# Substitutions in a minibinder against mussel C1QL

The target was C1QL, a protein from the mussel Mytilus coruscus, and the sequence used may represent one domain of it.

Target sequence: MNIADSVSKRLLLNSPSTNIVAFSAILDHTVILGPLQVVKYNKILTNIGNAYDPHHGHVVVPTNGIYLVSVTGMNDGAKDIHLELVRNDDLIGTLYLGSNGWSSMSQTLVLSLGENDLIWMRVYNANVYAGHRLVGSANQYYNSFSLLLITPLKYMTRTILK

Starting binder, 75 residues: RRRDDDDDDDDDDDSQSRRRLRRLLREKKEVYQDFIDEYGNDDDLSPEELEQLKENFAQDERDFREYLERRRRRR

A model of the two together, with the target as the first chain:
């Protein structure tokens, strides 16, 4: 690889992305879910780039990049809630809320995600936790799921720096 | 023994991801059956709640299968 090719690669890596990927959605009503069921956040606040599919309750990552992913869960105090933030079938985050009163928990992560990764929230797979009630309201943002592309990533070549 | 677990995925990344997601679809079916078998008589759930959970399981499986079929057709 000559010097001209190296300069061209640096220019491409430094170019700002024109892709905007930003999504937030909430539950507009209380839902009851069982093990492994997807949480379908059905009230869209923002869905620029159309990465979130409300019919399936999944984000499909449209481009490689660094993403901020944030989830907030809230229970009604009746039972423990155990939710998993999942990439494909791999656990990448957890919300666990106890049953001693109304409680709320958030987890925010900065993640490197790949194109076509499936990002979703599901109920933990244990039958002892059947019947998770996730509170929802059209006017109160109790349970939410958000994702933002911070910066796209192209594959970096193995540079001579290593 | 771990022999080529990483190399057992010589298929492209998209094919491996689809295989893992199909396994998840089977797991969802098994979980639903286990739930019905174990919690069909659960006195912690009202009849309305139980019926809603059954509908949610069926819809969750159907939606996931539909997604996998749509993903397979993308070229």
């Amino acid at each position: 690889m000559n010097i001209a090719d190296s300069v061209s690669k640096r220019l491409l890596l430094n170019s700002p992305s024109t892709n905007i990927v930003a999504f937030s959605a909430i539950l507009d009503h209380t839902v009851i879910l069982g093990p492994l069921q997807v949480v379908k956040y059905n009230k869209i606040l923002t869905n620029i780039g159309n990465a979130y599919d409300p019919h399936h309750g999944h984000v499909v990552v449209p481009t490689n990049g660094i993403y901020l992913v944030s989830v907030t869960g809230m229970n009604d105090g009746a039972k423990d809630i155990h939710l998993e933030l999942v990439r494909n079938d791999d656990l990448i985050g957890t919300l666990y809320l106890g049953s001693n009163g109304w409680s709320s928990m958030s987890q925010t992560l900065v993640l490197s995600l790949g194109e076509n990764d499936l990002i979703w929230m599901r109920v933990y797979n244990a039958n002892v936790y059947a019947g998770h009630r996730l509170v929802g309201s059209a006017n109160q943002y109790y349970n939410s799921f958000s994702l933002l592309l911070i910066t796209p990533l192209k594959y970096m070549t193995r540079t001579i720096l290593k | 023994r771990r022999r080529d677990d990483d190399d057992d995925d010589d298929d492209d990344d998209d094919s491996q991801s689809r295989r893992r997601l199909r396994r998840l679809l089977r797991e969802k079916k098994e979980v639903y059956q286990d739930f019905i078998d174990e919690y069909g008589n659960d006195d912690d759930l009202s009849p309305e709640e139980l019926e809603q959970l059954k509908e949610n399981f069926a819809q969750d499986e159907r939606d996931f299968r539909e997604y996998l079929e749509r993903r397979r057709r993308r070229r």

The site was built from strands and loops. It included a largely nonpolar stretch from target I32 to V38, a loop carrying target N127 and A130, and a patch around target L118 and W120. Target K40, H56 and D89 offered charged or polar partners. The binder lay against this surface with two helices.

All structures and outcomes here were computed rather than measured, so every statement about binding is a prediction. Each candidate was made from the best design so far, called the reference, and compared with it. Residues belong to the binder unless marked as the target's.

## Candidate 1: L24W, E27L, K28P, L53F

With L24W, E27L, K28P and L53F included, the binder was predicted to fall far short of the reference. L24, E27 and K28 in the first helix had all rested against target L36, while L53 in the second covered target I32 and L33. The candidate could not be placed reliably. Proline lacks the backbone NH that a helix needs, making K28P a suspect, though its effect was not isolated.

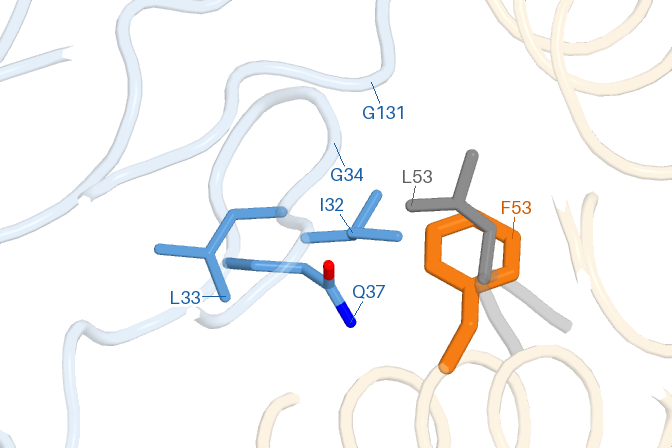
L53F near target I32, L33 and G34, with the old side chain gray, the new one orange and target residues blue. Here and below, any dashes link polar atoms that lie close in one sampled model; the text follows the consensus of the predictions, so the two can differ.

## Candidate 2: L53G

Given L53G alone, the binder was predicted to bind less readily. Glycine has no side chain to replace leucine against target I32 and L33, and it made no lasting contact. E27 also came away from target L36, and F57 from target P35. This suggested that L53 both covered a hydrophobic patch and helped seat the rest of the interface.

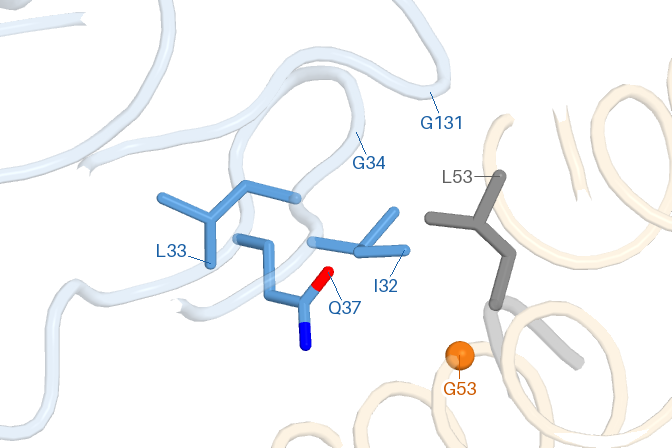
L53G beside target I32, L33 and Q37.

## Candidate 3: R20N, F35I, N56T

Against the reference, R20N, F35I and N56T gave far weaker predicted binding. R20 had formed a salt bridge with target D90, F35 had touched target A130, and N56 had hydrogen-bonded to the backbone of target I32. No dependable arrangement emerged. Isoleucine and threonine branch close to the backbone, which may have cost both reach and helix stability.

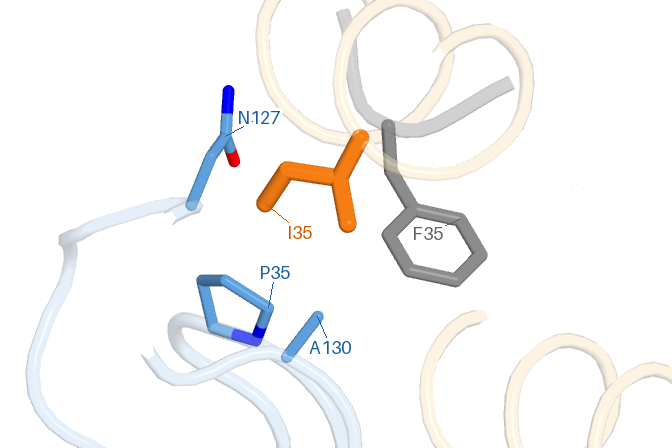
F35I, overlaid on the reference pose, near target P35, N127 and A130.

## Candidate 4: Y39L, E49D, L53Y, F64Y

Versus the reference, Y39L, E49D, L53Y and F64Y bound far worse in the model. Y39 had hydrogen-bonded to the backbone of target N127, E49 had paired with target R133, and F64 had leaned on target H58. The new contacts were too uncertain to read. Leucine cannot supply tyrosine's hydroxyl, and a ring at position 53 may have fitted poorly against target I32 and L33.

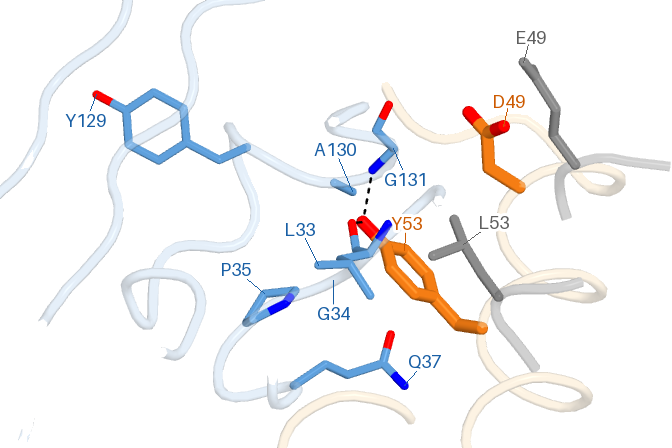
L53Y and E49D with target L33, Q37, Y129 and G131.

## Candidate 5: D14S, L24W, V31Y, F57Y

Carrying D14S, L24W, V31Y and F57Y, the binder was expected to underperform the reference. Position 14 had little contact to lose. W24 kept target D89 and W120 but lost target L36, and Y31 lost target P35. Y57 exchanged packing on target G34 and P35 for a hydrogen bond to the proline's backbone. Although F35 picked up target P35, the larger side chains seemed to fit this loop less closely.

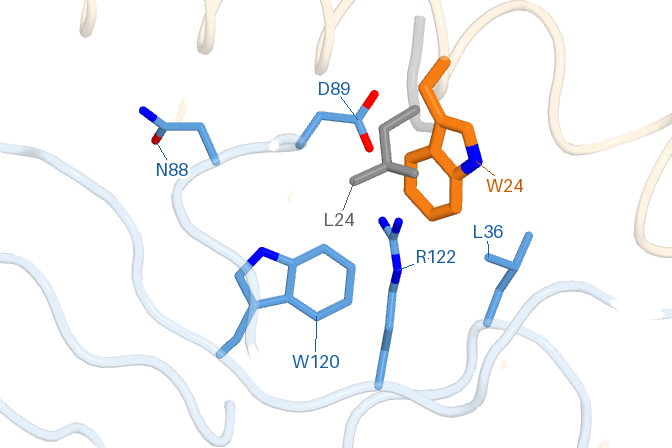
L24W among target L36, D89 and W120.

## Candidate 6: K28N

With K28N, the binder was predicted to bind more readily. Lysine had packed against target L36 and hydrogen-bonded to its backbone, whereas asparagine only grazed it, so the local contacts did not explain the gain.

Elsewhere, R23 gained a salt bridge with target D89, while N56 and the backbone of L53 gained hydrogen bonds to target Q37. R20 lost target D90, L21 lost target N88, and E27 lost target L36. The shorter side chain may have let the helices settle differently. This candidate became the reference.

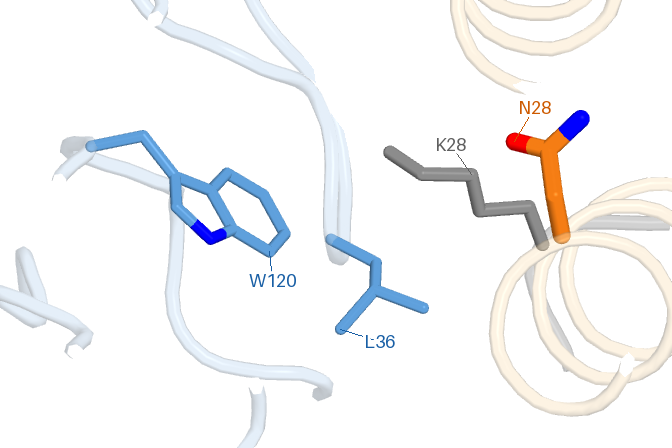
K28N beside target L36 and W120.

## Candidate 7: Y67M, R70H, R71V

Y67M, R70H and R71V made predicted binding stronger than the reference's. M67 kept tyrosine's packing against target H56, H58 and L118, giving up contact with target V60 and a hydrogen bond to target H58. R70 had brushed target H56 and R71 had bonded to the backbone of target N116, but neither replacement held a steady contact.

The contacts offered no clear explanation, although flexible methionine may have suited the patch better than a rigid ring. All three substitutions were carried forward with K28N.

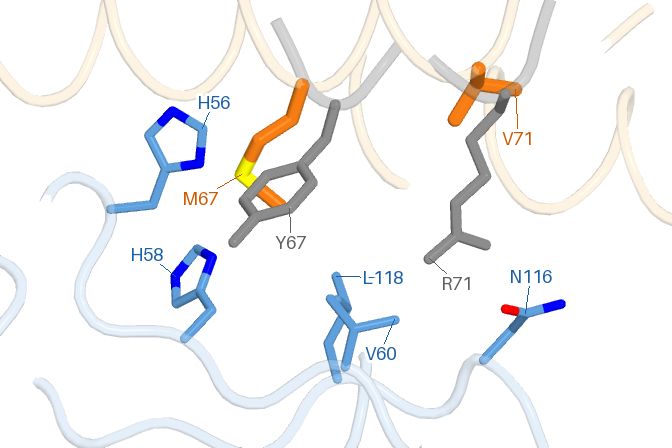
Y67M and R71V with target H56, H58, N116 and L118.

## Candidate 8: R20A, E49M, Q59T, E66L

Compared with the reference, R20A, E49M, Q59T and E66L were computed to bind better. R20 had touched target N88, and the small A20 sat against both target N88 and D89. M49 traded target I32 and a salt bridge with target R133 for packing against target G131. Position 59 still only skimmed target K40, and L66 gave up a hydrogen bond to target H56.

S17 and L21 now reached target L118, and S17 bonded to the backbone of target N116. Removing arginine's bulk perhaps let the first helix approach more closely, but no substitution was tested alone. All four entered the reference.

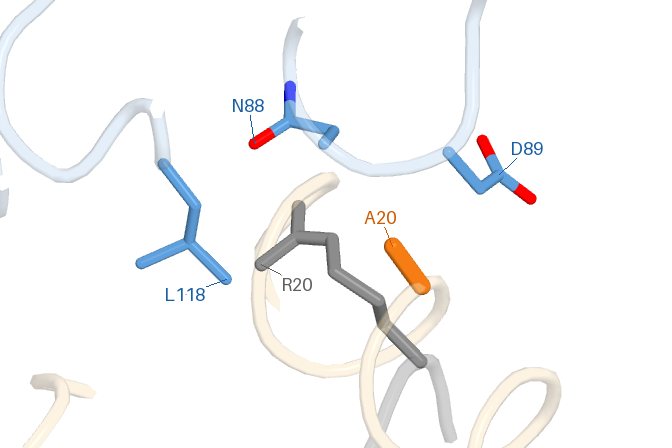
R20A near target N88, D89 and L118.

## Candidate 9: V31L, E38D, D60E

With V31L, E38D and D60E in place, the binder was predicted to trail the reference badly. V31 had nestled against target P35, L36 and N125, and E38 had hydrogen-bonded to target N127. D60 had engaged both the backbone of target V38 and the charge of target K40. Each substitution preserved chemical character, yet no trustworthy pose remained, suggesting that side-chain length mattered at one or more positions.

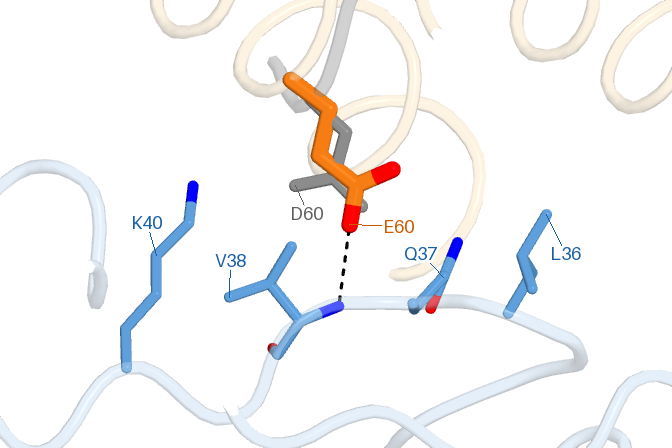
D60E beside target Q37, V38 and K40.

## Candidate 10: L24E, N56S, F57L, D63Q

After L24E, N56S, F57L and D63Q, the modelled binder bound far less readily. Its placement was unresolved, but the old contacts suggested several costs. E24 put a negative charge where leucine had met target W120 and the acidic target D89. S56 and L57 were smaller than the residues that had packed against target Q37, and neutral Q63 could not keep the salt bridge with target K40.

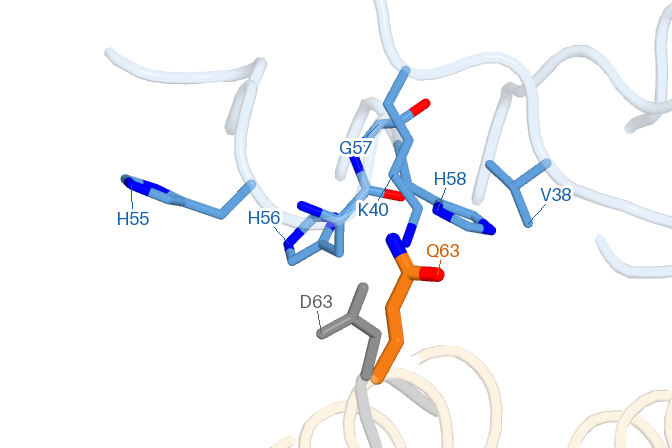
D63Q, overlaid on the reference pose, near target K40, H55 and H56.

## Candidate 11: F35E, L53R, D60E, R75N

For F35E, L53R, D60E and R75N, predicted binding was much weaker than the reference's. F35 had covered target P35 and A130, and L53 had covered target I32, L33 and A130. Burying charges on such nonpolar surfaces would probably be costly, though the model gave no reliable pose to check. D60E again lengthened the partner of target K40, while R75 had held no steady contact.

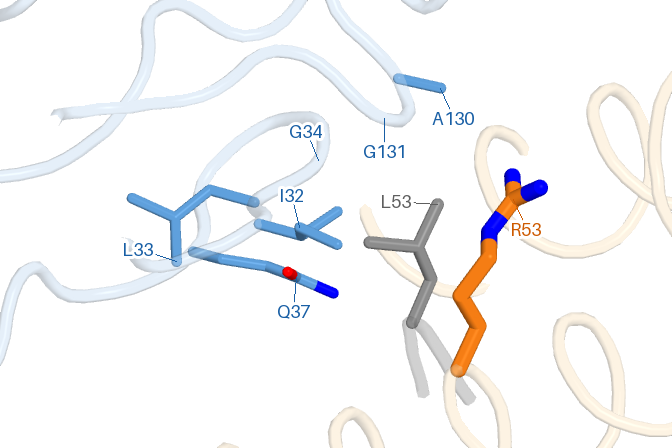
L53R, overlaid on the reference pose, among target I32, L33 and A130.

## Candidate 12: L24Y, E38K, L45W

Relative to the reference, L24Y, E38K and L45W were predicted to bind far worse. Y24 added bulk where leucine had fitted against target D89 and W120, and K38 reversed the charge beside target N127. W45 enlarged a loop residue that had scarcely reached target A130. Crowding or a lost hydrogen bond was plausible, but the complex was too uncertain to tell.

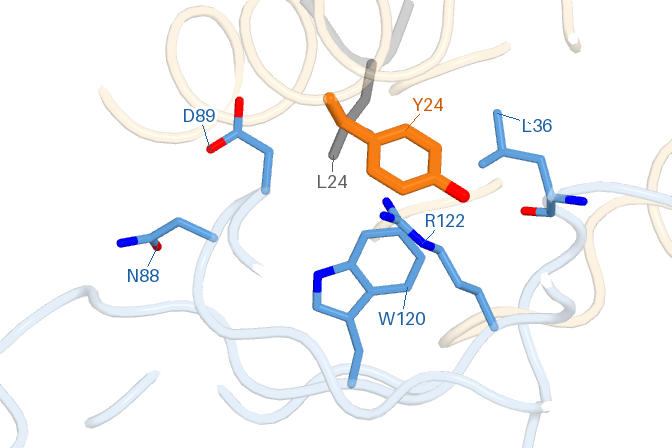
L24Y, overlaid on the reference pose, near target D89, W120 and R122.

## Candidate 13: F35W, L53Y, F57M, V71L

With F35W, L53Y, F57M and V71L included, the binder was expected to underperform the reference by a wide margin. W35 kept target P35 but lost target A130. Y53 gained a hydrogen bond to the backbone of target G131 while leaving target I32 and A130. M57 lost target P35 and only grazed target Q37, and L71, like valine, touched target N116. E38 also parted from target N127. The new contacts apparently could not repay the lost central packing.

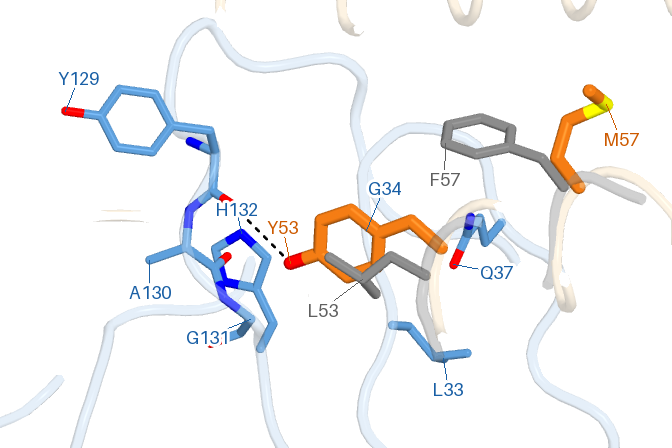
L53Y and F57M with target L33, G34, Q37 and G131.

## Candidate 14: E38L, F57Y, D60H

Given E38L, F57Y and D60H, the binder was computed to bind much less readily. L38 still touched target N127 but could not hydrogen-bond to it. Y57 again replaced packing against target P35 with a bond to its backbone. H60 kept the backbone bond to target V38 but lost the salt bridge with target K40. All three stayed in contact, suggesting that the kind of interaction mattered more than proximity.

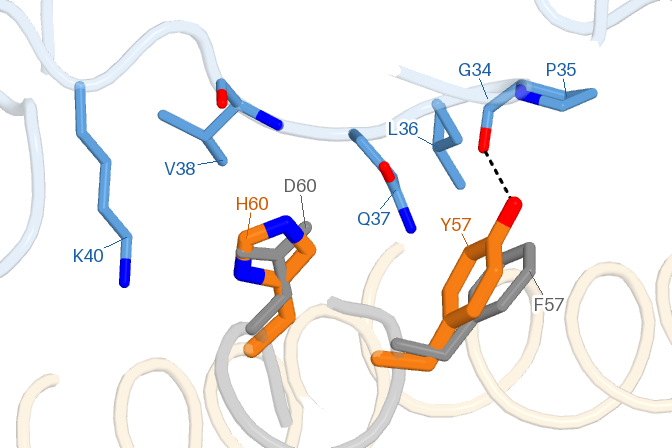
D60H and F57Y beside target P35, Q37, V38 and K40.

## Candidate 15: F35M, D60N, R75K

Set against the reference, F35M, D60N and R75K gave far weaker modelled binding. The binder shifted on the target, and M35 met target V128 instead of target P35 and A130. N60 left target V38 and K40 for target P35 and L36, both of which V31 lost. K75 made only glancing contact with target N116. Losing aspartate's charge may have released an anchor for the second helix.

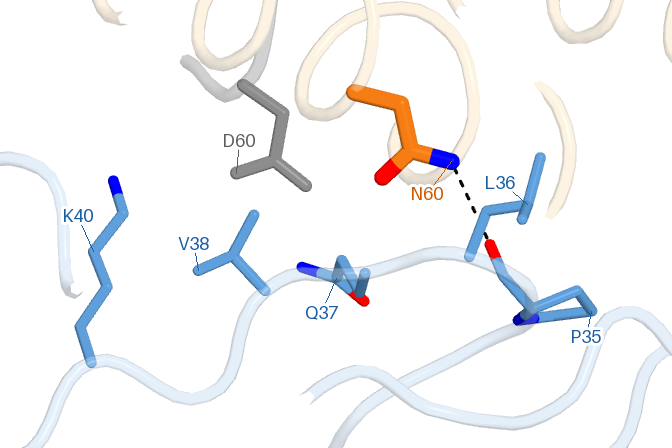
D60N with target P35, L36, V38 and K40.

## Candidate 16: A20S, E27F, D34E, D60N

Versus the reference, A20S, E27F, D34E and D60N were predicted to bind worse. S20 retained target N88 and D89, and F27 retained target L36, but E34 lost aspartate's hydrogen bond to target N127. The binder shifted again, with N60 moving to target P35, L36 and Q37. A similar move alongside different substitutions strengthened the inference that D60 held the helix in position.

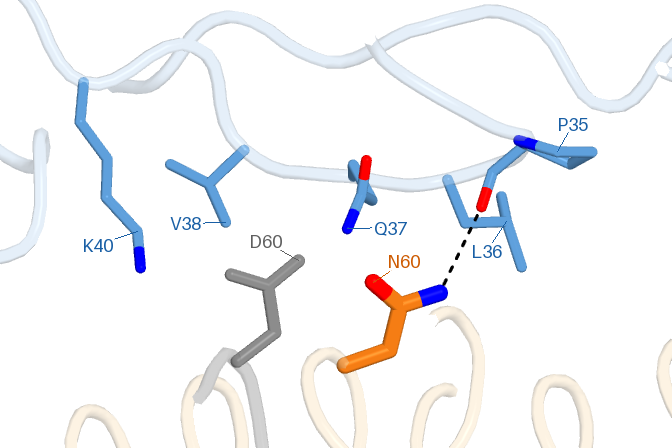
D60N near target P35, L36, Q37 and K40.

## Candidate 17: R23H, V31K, F35I, F57H

Carrying R23H, V31K, F35I and F57H, the binder was expected to fall short of the reference. H23 made a hydrogen bond to target D89 in place of a salt bridge. K31 lost target L36 but bonded to target N125 and N127. I35 and H57 both left target P35 and merely brushed target Q37. The added polar bonds seemed insufficient to offset these losses.

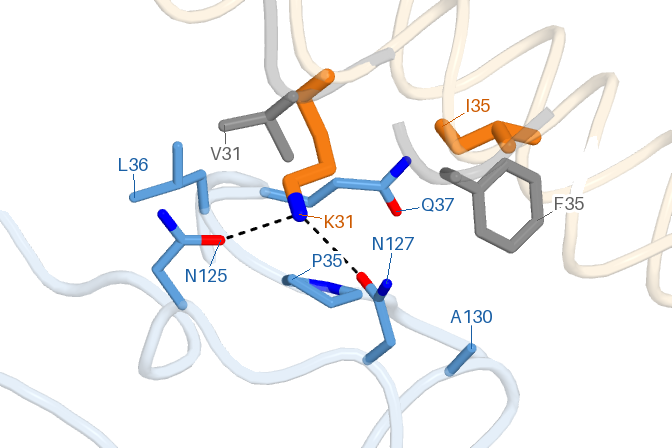
V31K and F35I among target P35, L36, N125 and N127.

## The resulting design

The best design was candidate 8, which carried R20A, K28N, E49M, Q59T, E66L, Y67M, R70H and R71V. It was predicted to bind far better than the starting binder, with a confidently modelled interface.

Final sequence: RRRDDDDDDDDDDDSQSRRALRRLLRENKEVYQDFIDEYGNDDDLSPEMLEQLKENFATDERDFRLMLEHVRRRR

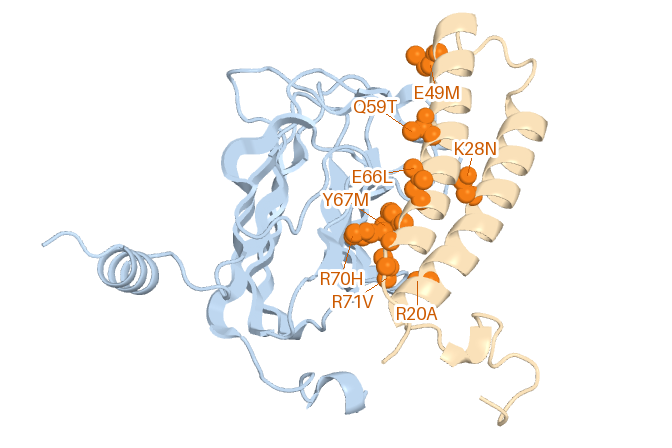
The whole final complex, with the target pale blue, the binder pale orange and side chains that differ from the start as orange spheres.

## What this target wants from a binder

The predictions favored closely fitted hydrophobic side chains at the center: L53 on target I32, L33 and A130, with V31, F35 and F57 around target P35, and L24 against target W120. Of these positions, only 53 was tested alone. Polar contacts completed the fit, with D60 at target V38 and K40, D63 at target K40, N56 at target I32 and Q37, and R23 at target D89. D34, E38 and Y39 all hydrogen-bonded to target N127.

Predicted gains came around that core. Asparagine at position 28 helped by itself, while alanine at 20 and methionines at 49 and 67 belonged to favorable groups. The predictions disfavored removing the side chain at 53. They also disfavored combinations that enlarged or charged the hydrophobic core, replaced either central phenylalanine, put proline in the first helix, or changed the length or charge of D60.